The target is PqqD (coenzyme PQQ synthesis protein D) from Sphingobacteriaceae, and the binder is a nanobody, numbered sequentially along its chain rather than by an antibody scheme.

Target sequence: MVNLQSILKRNDANFLASELGNETVIMDINTGDYLGLNEVSTDIWKMLQQPLAANDVVDNLLALYNVSRGECEKQTLAFLNQMLEQHMISISV

Starting design: EVQLVESGGGLVQAGGSLRLSCVASGIFAFFISSAWYRQPPGNERDWVATIRLSRTDYADSVKGRFTVSRDNAKNTLYLQMNSLEPEDTATYYCWDRTNNIWGQGTLVTVSS

All structures and effects on binding described here are computed, not measured.

The starting design leans heavily on CDR1. Its F28 sits among target V40, L61, V67, C72 and Q75, with I27 alongside, while F30 and I32 cover the surface around target L35 and F79. CDR2 lies along the target strand from D33 to L35. From CDR3, R97 and T98 reach the target helix carrying A78, Q82 and E85.

## Design 1: position 54

Owing to S to P at position 54, the predicted complex weakens sharply. In CDR2, S54 packs on target Y34 and hydrogen bonds to its backbone through both side chain and main chain. Proline has neither a hydroxyl nor a backbone NH, which plausibly explains why no reliable pose emerges.

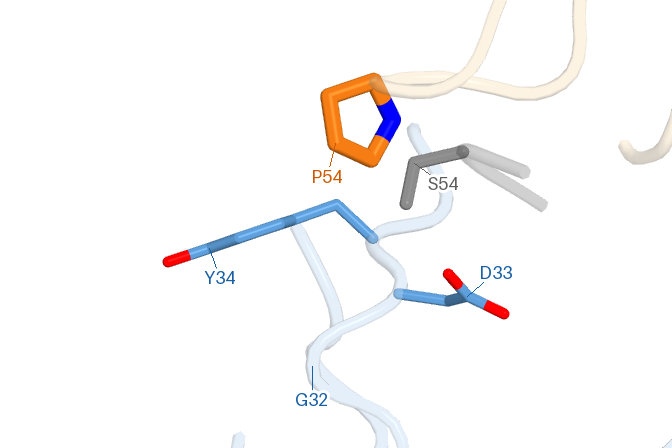
S to P at position 54 beside target G32, D33 and Y34, with the old side chain gray, the new one orange and the target's residues blue. These views use one predicted model apiece and draw its polar contacts as dashes; the description keeps to bonds found in a majority of the models.

## Design 2: position 53

Carrying L to E at position 53, the binder is predicted to be much weaker than the running best. Binder L53 rests on target D33, L35 and Q86. The mutant has no dependable placement, but glutamate would put a negative charge against a leucine and near an aspartate, both poor partners.

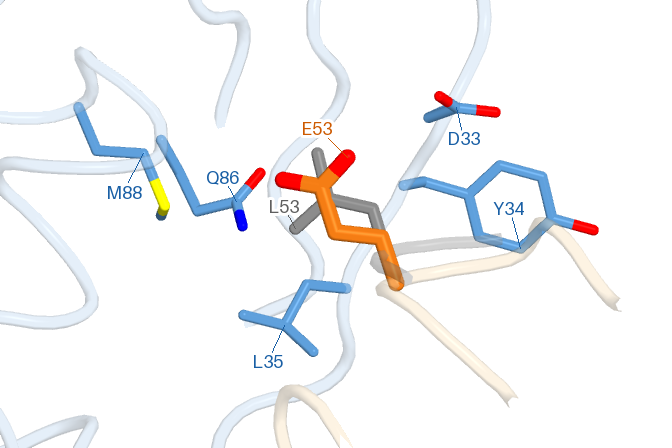
L to E at position 53, near target D33, L35 and Q86.

## Design 3: position 28

As a result of F to Y at position 28, much of the predicted affinity is lost. Binder F28 occupies the largely hydrophobic pocket lined by target V40, L61, V67 and C72. The tyrosine version cannot be placed with confidence; perhaps its hydroxyl points where it finds no partner.

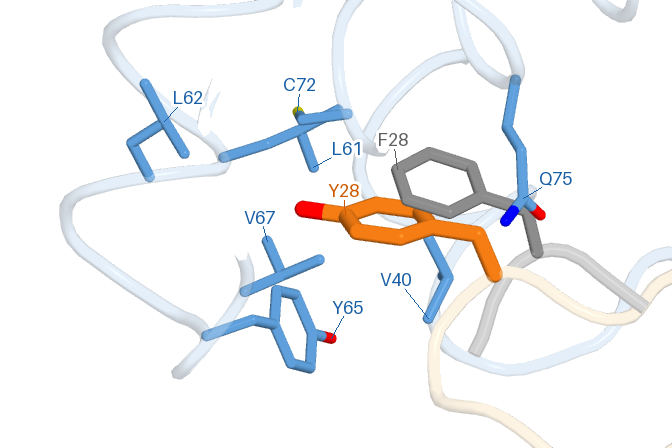
F to Y at position 28, among target V40, L61, V67 and C72.

## Design 4: position 32

With the running best as the baseline, I to T at position 32 greatly lowers predicted affinity. Binder I32 packs on target L35, F79 and Q86. Threonine keeps the branched shape but is smaller and polar, a likely mismatch for this greasy patch, and the pose becomes uncertain.

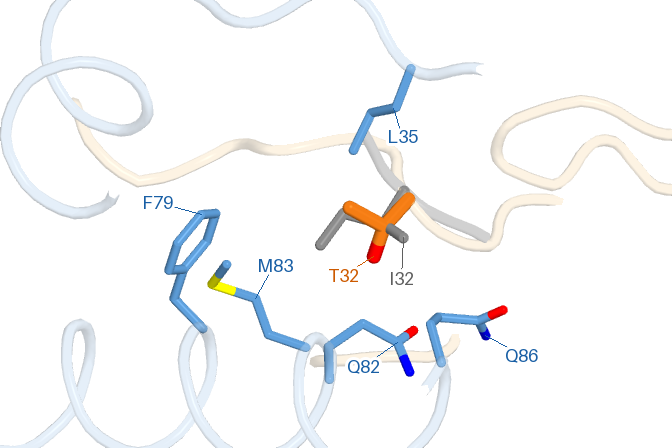
I to T at position 32, laid onto the earlier pose near target L35, F79 and Q86.

## Design 5: positions 31 and 97

With F to H at position 31 and R to S at position 97 installed, the binder is expected to prove inferior. Binder residue 31 only grazes target L35 in either form. R97 packs on target Q82 and forms a salt bridge with E85, whereas serine merely brushes Q82. The lost bridge is the likelier cause, though this pair cannot establish that.

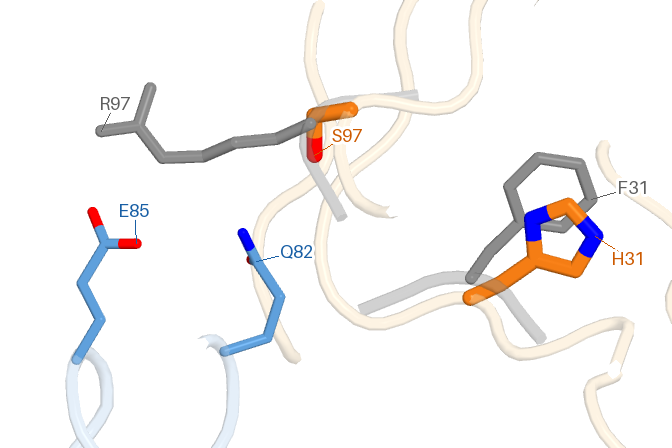
R to S at position 97 and F to H at position 31, with target Q82 and E85.

## Design 6: positions 30 and 32

The variant with F to W at position 30 and I to T at position 32 shows a large loss in computed affinity. Binder F30 lies across target L35, L37, N38, S41 and F79, and no credible pose remains to show how tryptophan would fit. Threonine at 32 is already very damaging alone, so this says little about tryptophan.

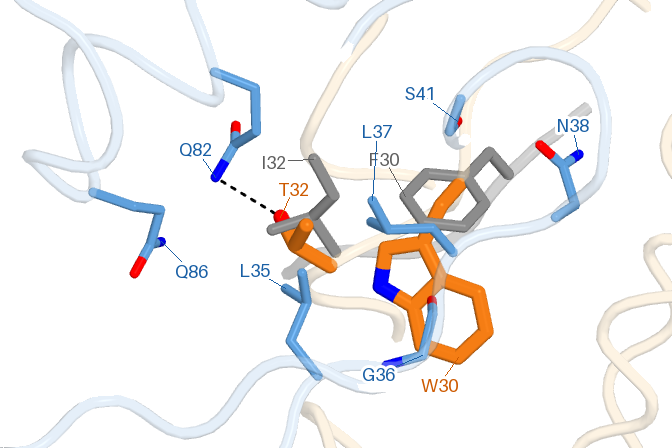
F to W at position 30 and I to T at position 32, near target L35, L37, N38 and S41.

## Design 7: positions 54 and 97

Owing to S to K at position 54 and R to H at position 97, the modelled complex weakens severely. Its arrangement is unresolved. Lysine removes the small hydroxyl that bonds to target D33 and Y34, and the shorter, mostly neutral histidine is unlikely to keep the bridge to E85. Either could contribute.

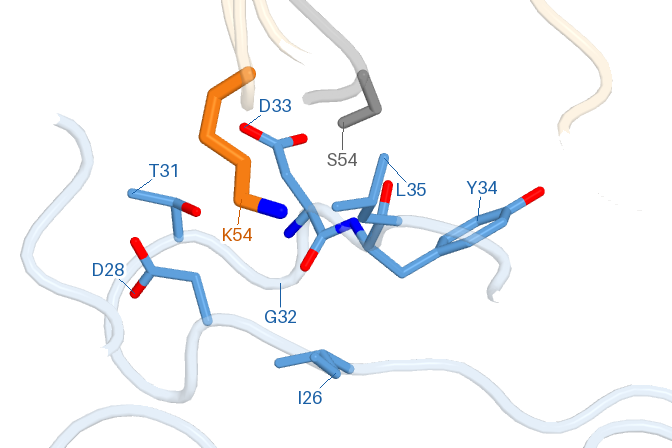
S to K at position 54, near target D28, D33 and Y34.

## Design 8: position 53

Carrying L to I at position 53, the binder is expected to be far weaker than the running best. No trustworthy pose is found, although isoleucine matches leucine in size and hydrophobicity. Taken with the glutamate result, this suggests that the site by target D33, L35 and Q86 needs leucine's shape as well as its chemistry.

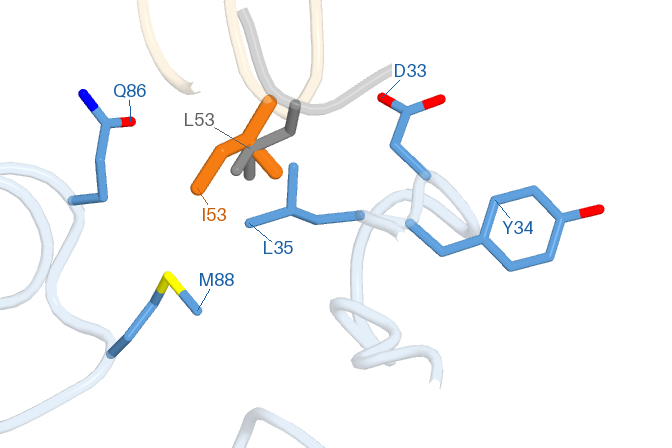
L to I at position 53, near target D33, L35 and Q86.

## Design 9: position 54

As a result of S to F at position 54, predicted affinity is lost. The pose shifts, and the ring packs on target F15, D33, Y34, L35, Q86 and M88. Serine's hydrogen bonds disappear, and binder R52 leaves target Q86. Broader packing apparently does not repay the lost pairing with the strand.

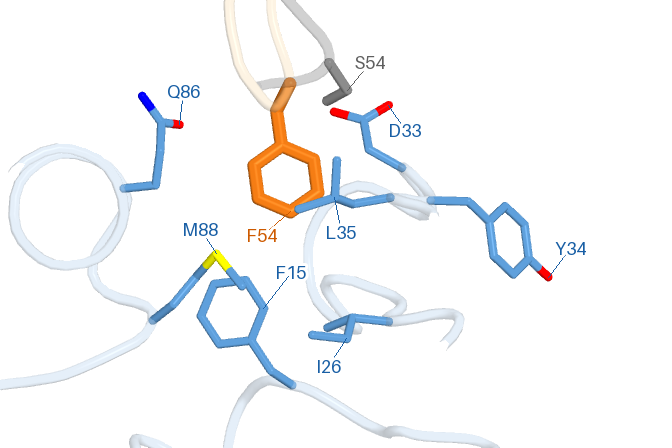
S to F at position 54, with the old binder laid onto the new pose, near target F15, Y34 and M88.

## Design 10: position 54

Against the running best, S to D at position 54 lowers computed affinity steeply. The pose is left in doubt. Aspartate would swap a hydrogen bond donor for a negative charge beside target D33. Since proline and phenylalanine also lose, the shared problem is probably the absence of serine's small hydroxyl.

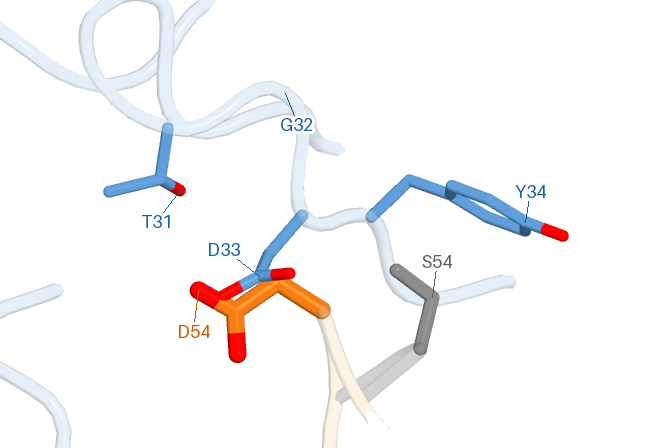
S to D at position 54, laid onto the earlier pose beside target D33 and Y34.

## Design 11: positions 28 and 30

With F to W at position 28 and F to M at position 30 installed, the binder is predicted to be roughly equivalent. Binder W28 stays in the pocket, giving up target L61 but packing on and hydrogen bonding to T76. Unlike tyrosine, it may place its polar group where a partner is available. Binder M30 covers the same residues as F30. Neither mutation is carried forward.

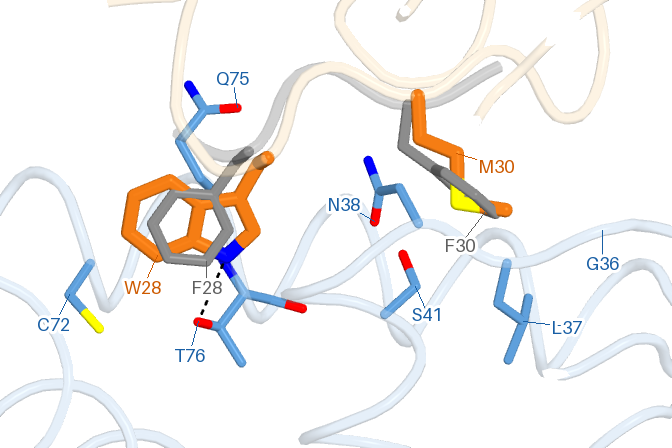
F to W at position 28 and F to M at position 30, near target N38, S41, Q75 and T76.

## Design 12: position 32

The variant with I to V at position 32 shows essentially no change in predicted affinity. Valine keeps target L35 and trades F79 and Q86 for Q82. It is about the size of threonine, so polarity probably explains the earlier loss here. The running best keeps isoleucine.

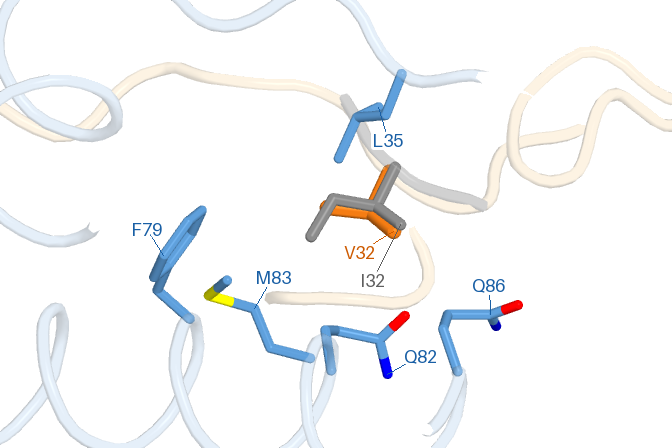
I to V at position 32, near target L35, F79 and Q82.

## Design 13: position 96

Owing to D to N at position 96, the predicted complex strengthens, and this becomes the running best. Neither residue at this CDR3 position holds a steady target contact. Elsewhere, binder N99 gains a hydrogen bond to target Q75, and F28 loses L61. Removing the charge may resettle the loop, but the contacts do not clearly explain the gain.

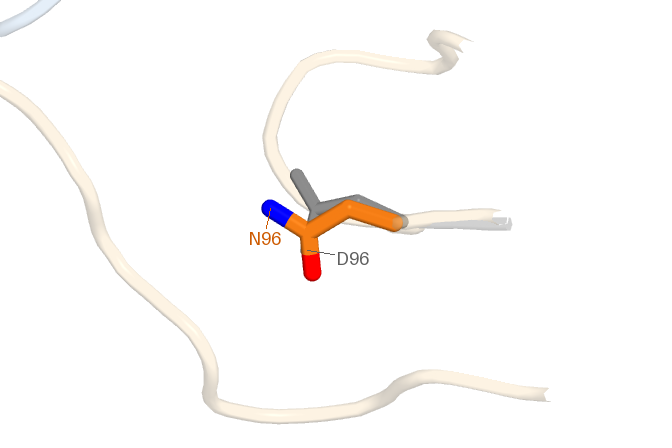
D to N at position 96, with no target residue close enough to draw.

## Design 14: position 97

Carrying R to T at position 97, the binder is predicted to be weaker than the running best, which now includes N96. Threonine makes only glancing contact with target Q82 and no bridge to E85, and binder T98 slips off A78. Arginine's reach and charge both seem useful here.

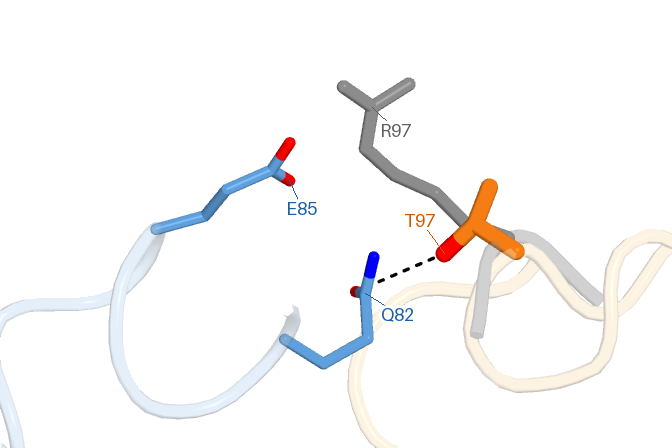
R to T at position 97, near target Q82 and E85.

## Design 15: positions 96 and 97

As a result of N to D at position 96 and R to Y at position 97, computed affinity falls. The first mutation undoes the earlier gain, again without steady target contact. Tyrosine scarcely meets target Q82 and cannot form the salt bridge to E85. The reversal alone could account for the loss.

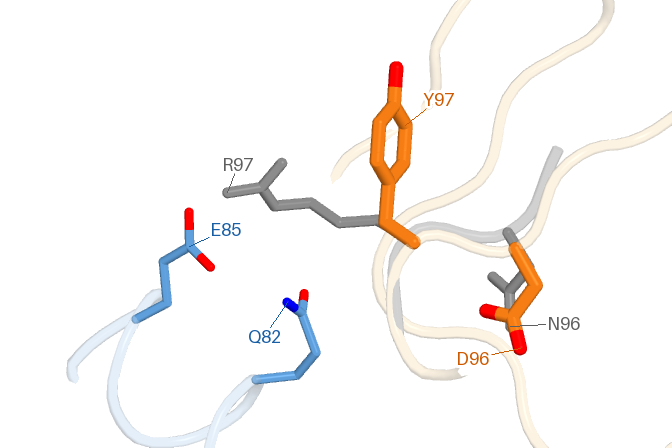
R to Y at position 97 and N to D at position 96, with target Q82 and E85.

## Design 16: positions 30 and 52

Relative to the running best, F to A at position 30 with R to S at position 52 greatly reduces predicted affinity. Binder F30, by now resting on target V40, S41 and F79, gives way to an alanine with only a backbone hydrogen bond to Q82. S52 hydrogen bonds to target Q86, where arginine packed. CDR1 also loses its hold on target N38, Y65 and V67. Lost hydrophobic bulk is a plausible cause, but the mutations are not separated.

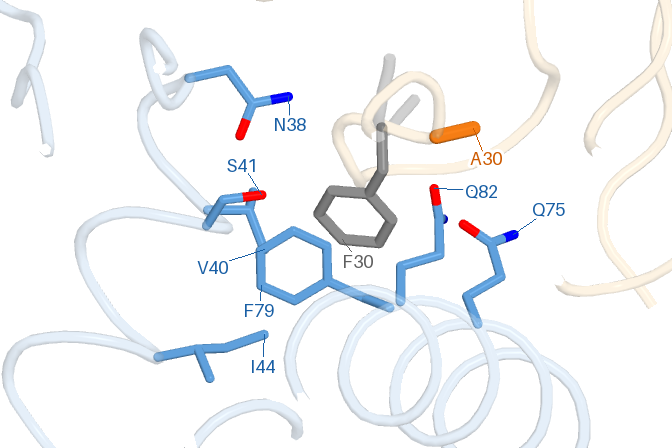
F to A at position 30, near target V40, S41, F79 and Q82.

## Design 17: positions 55 and 99

With R to T at position 55 and N to K at position 99 installed, the binder is expected to prove far inferior. In the running best, R55 only skims target D33, while N99 hydrogen bonds to Q75. Lysine might break that bond and bring a like charge near target K74, but without a settled pose the cause stays open.

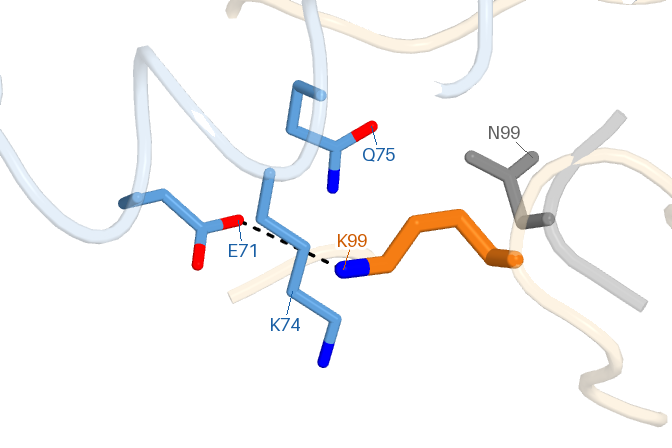
N to K at position 99, near target E71, K74 and Q75.

## Design 18: position 97

The variant with R to S at position 97 alone shows a loss in predicted affinity. Serine hydrogen bonds to target Q82, but this apparently cannot replace arginine's packing and its bridge to E85. The result agrees with threonine and supports the reading of design 5.

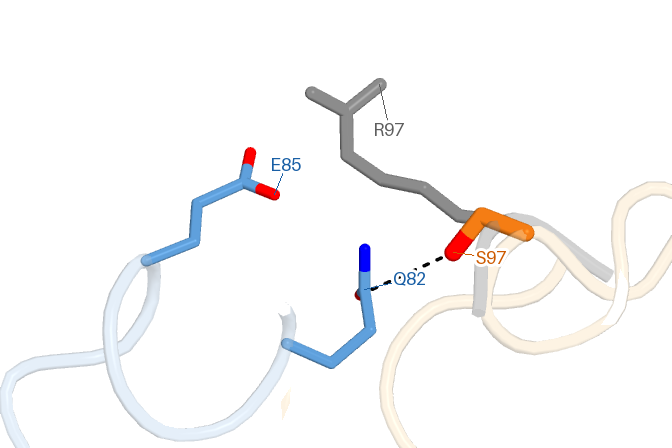
R to S at position 97, near target Q82 and E85.

## Design 19: positions 29 and 33

Owing to A to Q at position 29 and S to N at position 33, the modelled complex strengthens, and both are carried forward. Binder A29 offers only a backbone hydrogen bond to target N38. Q29 bonds to the backbone of G36 and N38 and to S41, and packs on L37 and F79. Binder N33 hydrogen bonds to target E85, where serine only grazed Q82.

The pose shifts: binder F28 leaves target V67 and reaches I44, and F30 leaves F79. Glutamine seems suited to a site with both hydrophobic surface and exposed backbone, though neither mutation can be credited alone.

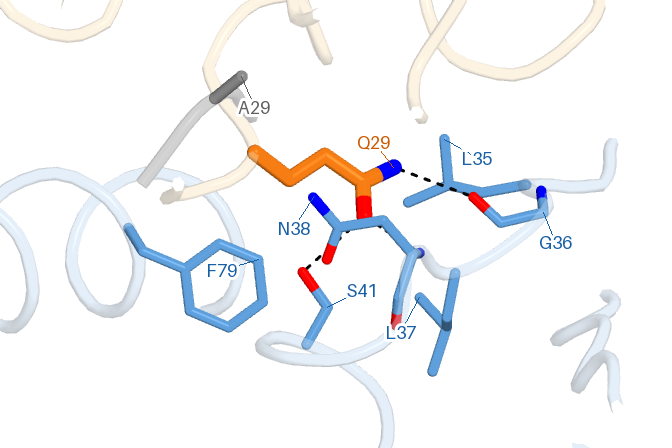
A to Q at position 29, among target G36, L37, N38, S41 and F79.

## What the target wants

The best design overall is design 19, carrying Q29, N33 and N96: EVQLVESGGGLVQAGGSLRLSCVASGIFQFFINSAWYRQPPGNERDWVATIRLSRTDYADSVKGRFTVSRDNAKNTLYLQMNSLEPEDTATYYCWNRTNNIWGQGTLVTVSS

It is predicted to bind far better than the starting design, with moderate confidence in the interface.

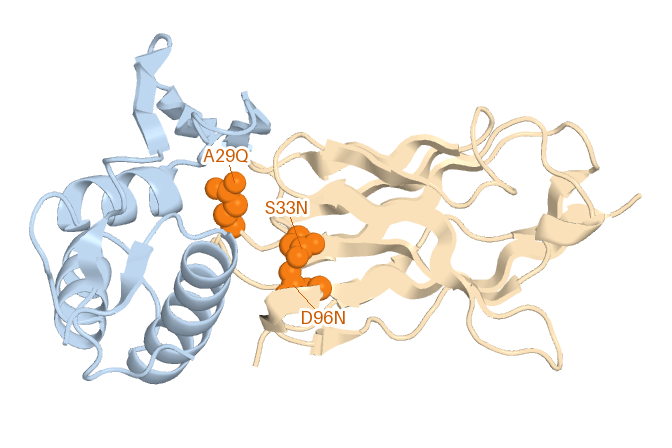
The final complex, with the target pale blue, the binder pale orange and the side chains that differ from the start as orange spheres.

In CDR1, the predictions favor phenylalanine at 28 in the target's V40, I44 and L61 pocket, and a branched hydrophobic residue at 32 against L35. Tryptophan at 28 is tolerated when paired with methionine at 30. Amides at 29 and 33, tested together, supply hydrogen bonds around target N38 and to E85.

In CDR2, they favor leucine at 53 and serine at 54, paired with the backbone of target Y34. In CDR3, they favor asparagine over aspartate at 96, which finally bonds to target Q82, with T98 and N99 along the same helix. Arginine outperforms serine and threonine at 97 in the earlier pose, although the final interface shows no steady contact for it.

The predictions argue against tyrosine at 28, threonine at 32, glutamate or isoleucine at 53, and every replacement tried at 54. Alanine at 30 and lysine at 99 also warrant caution, though each loses only as part of a pair.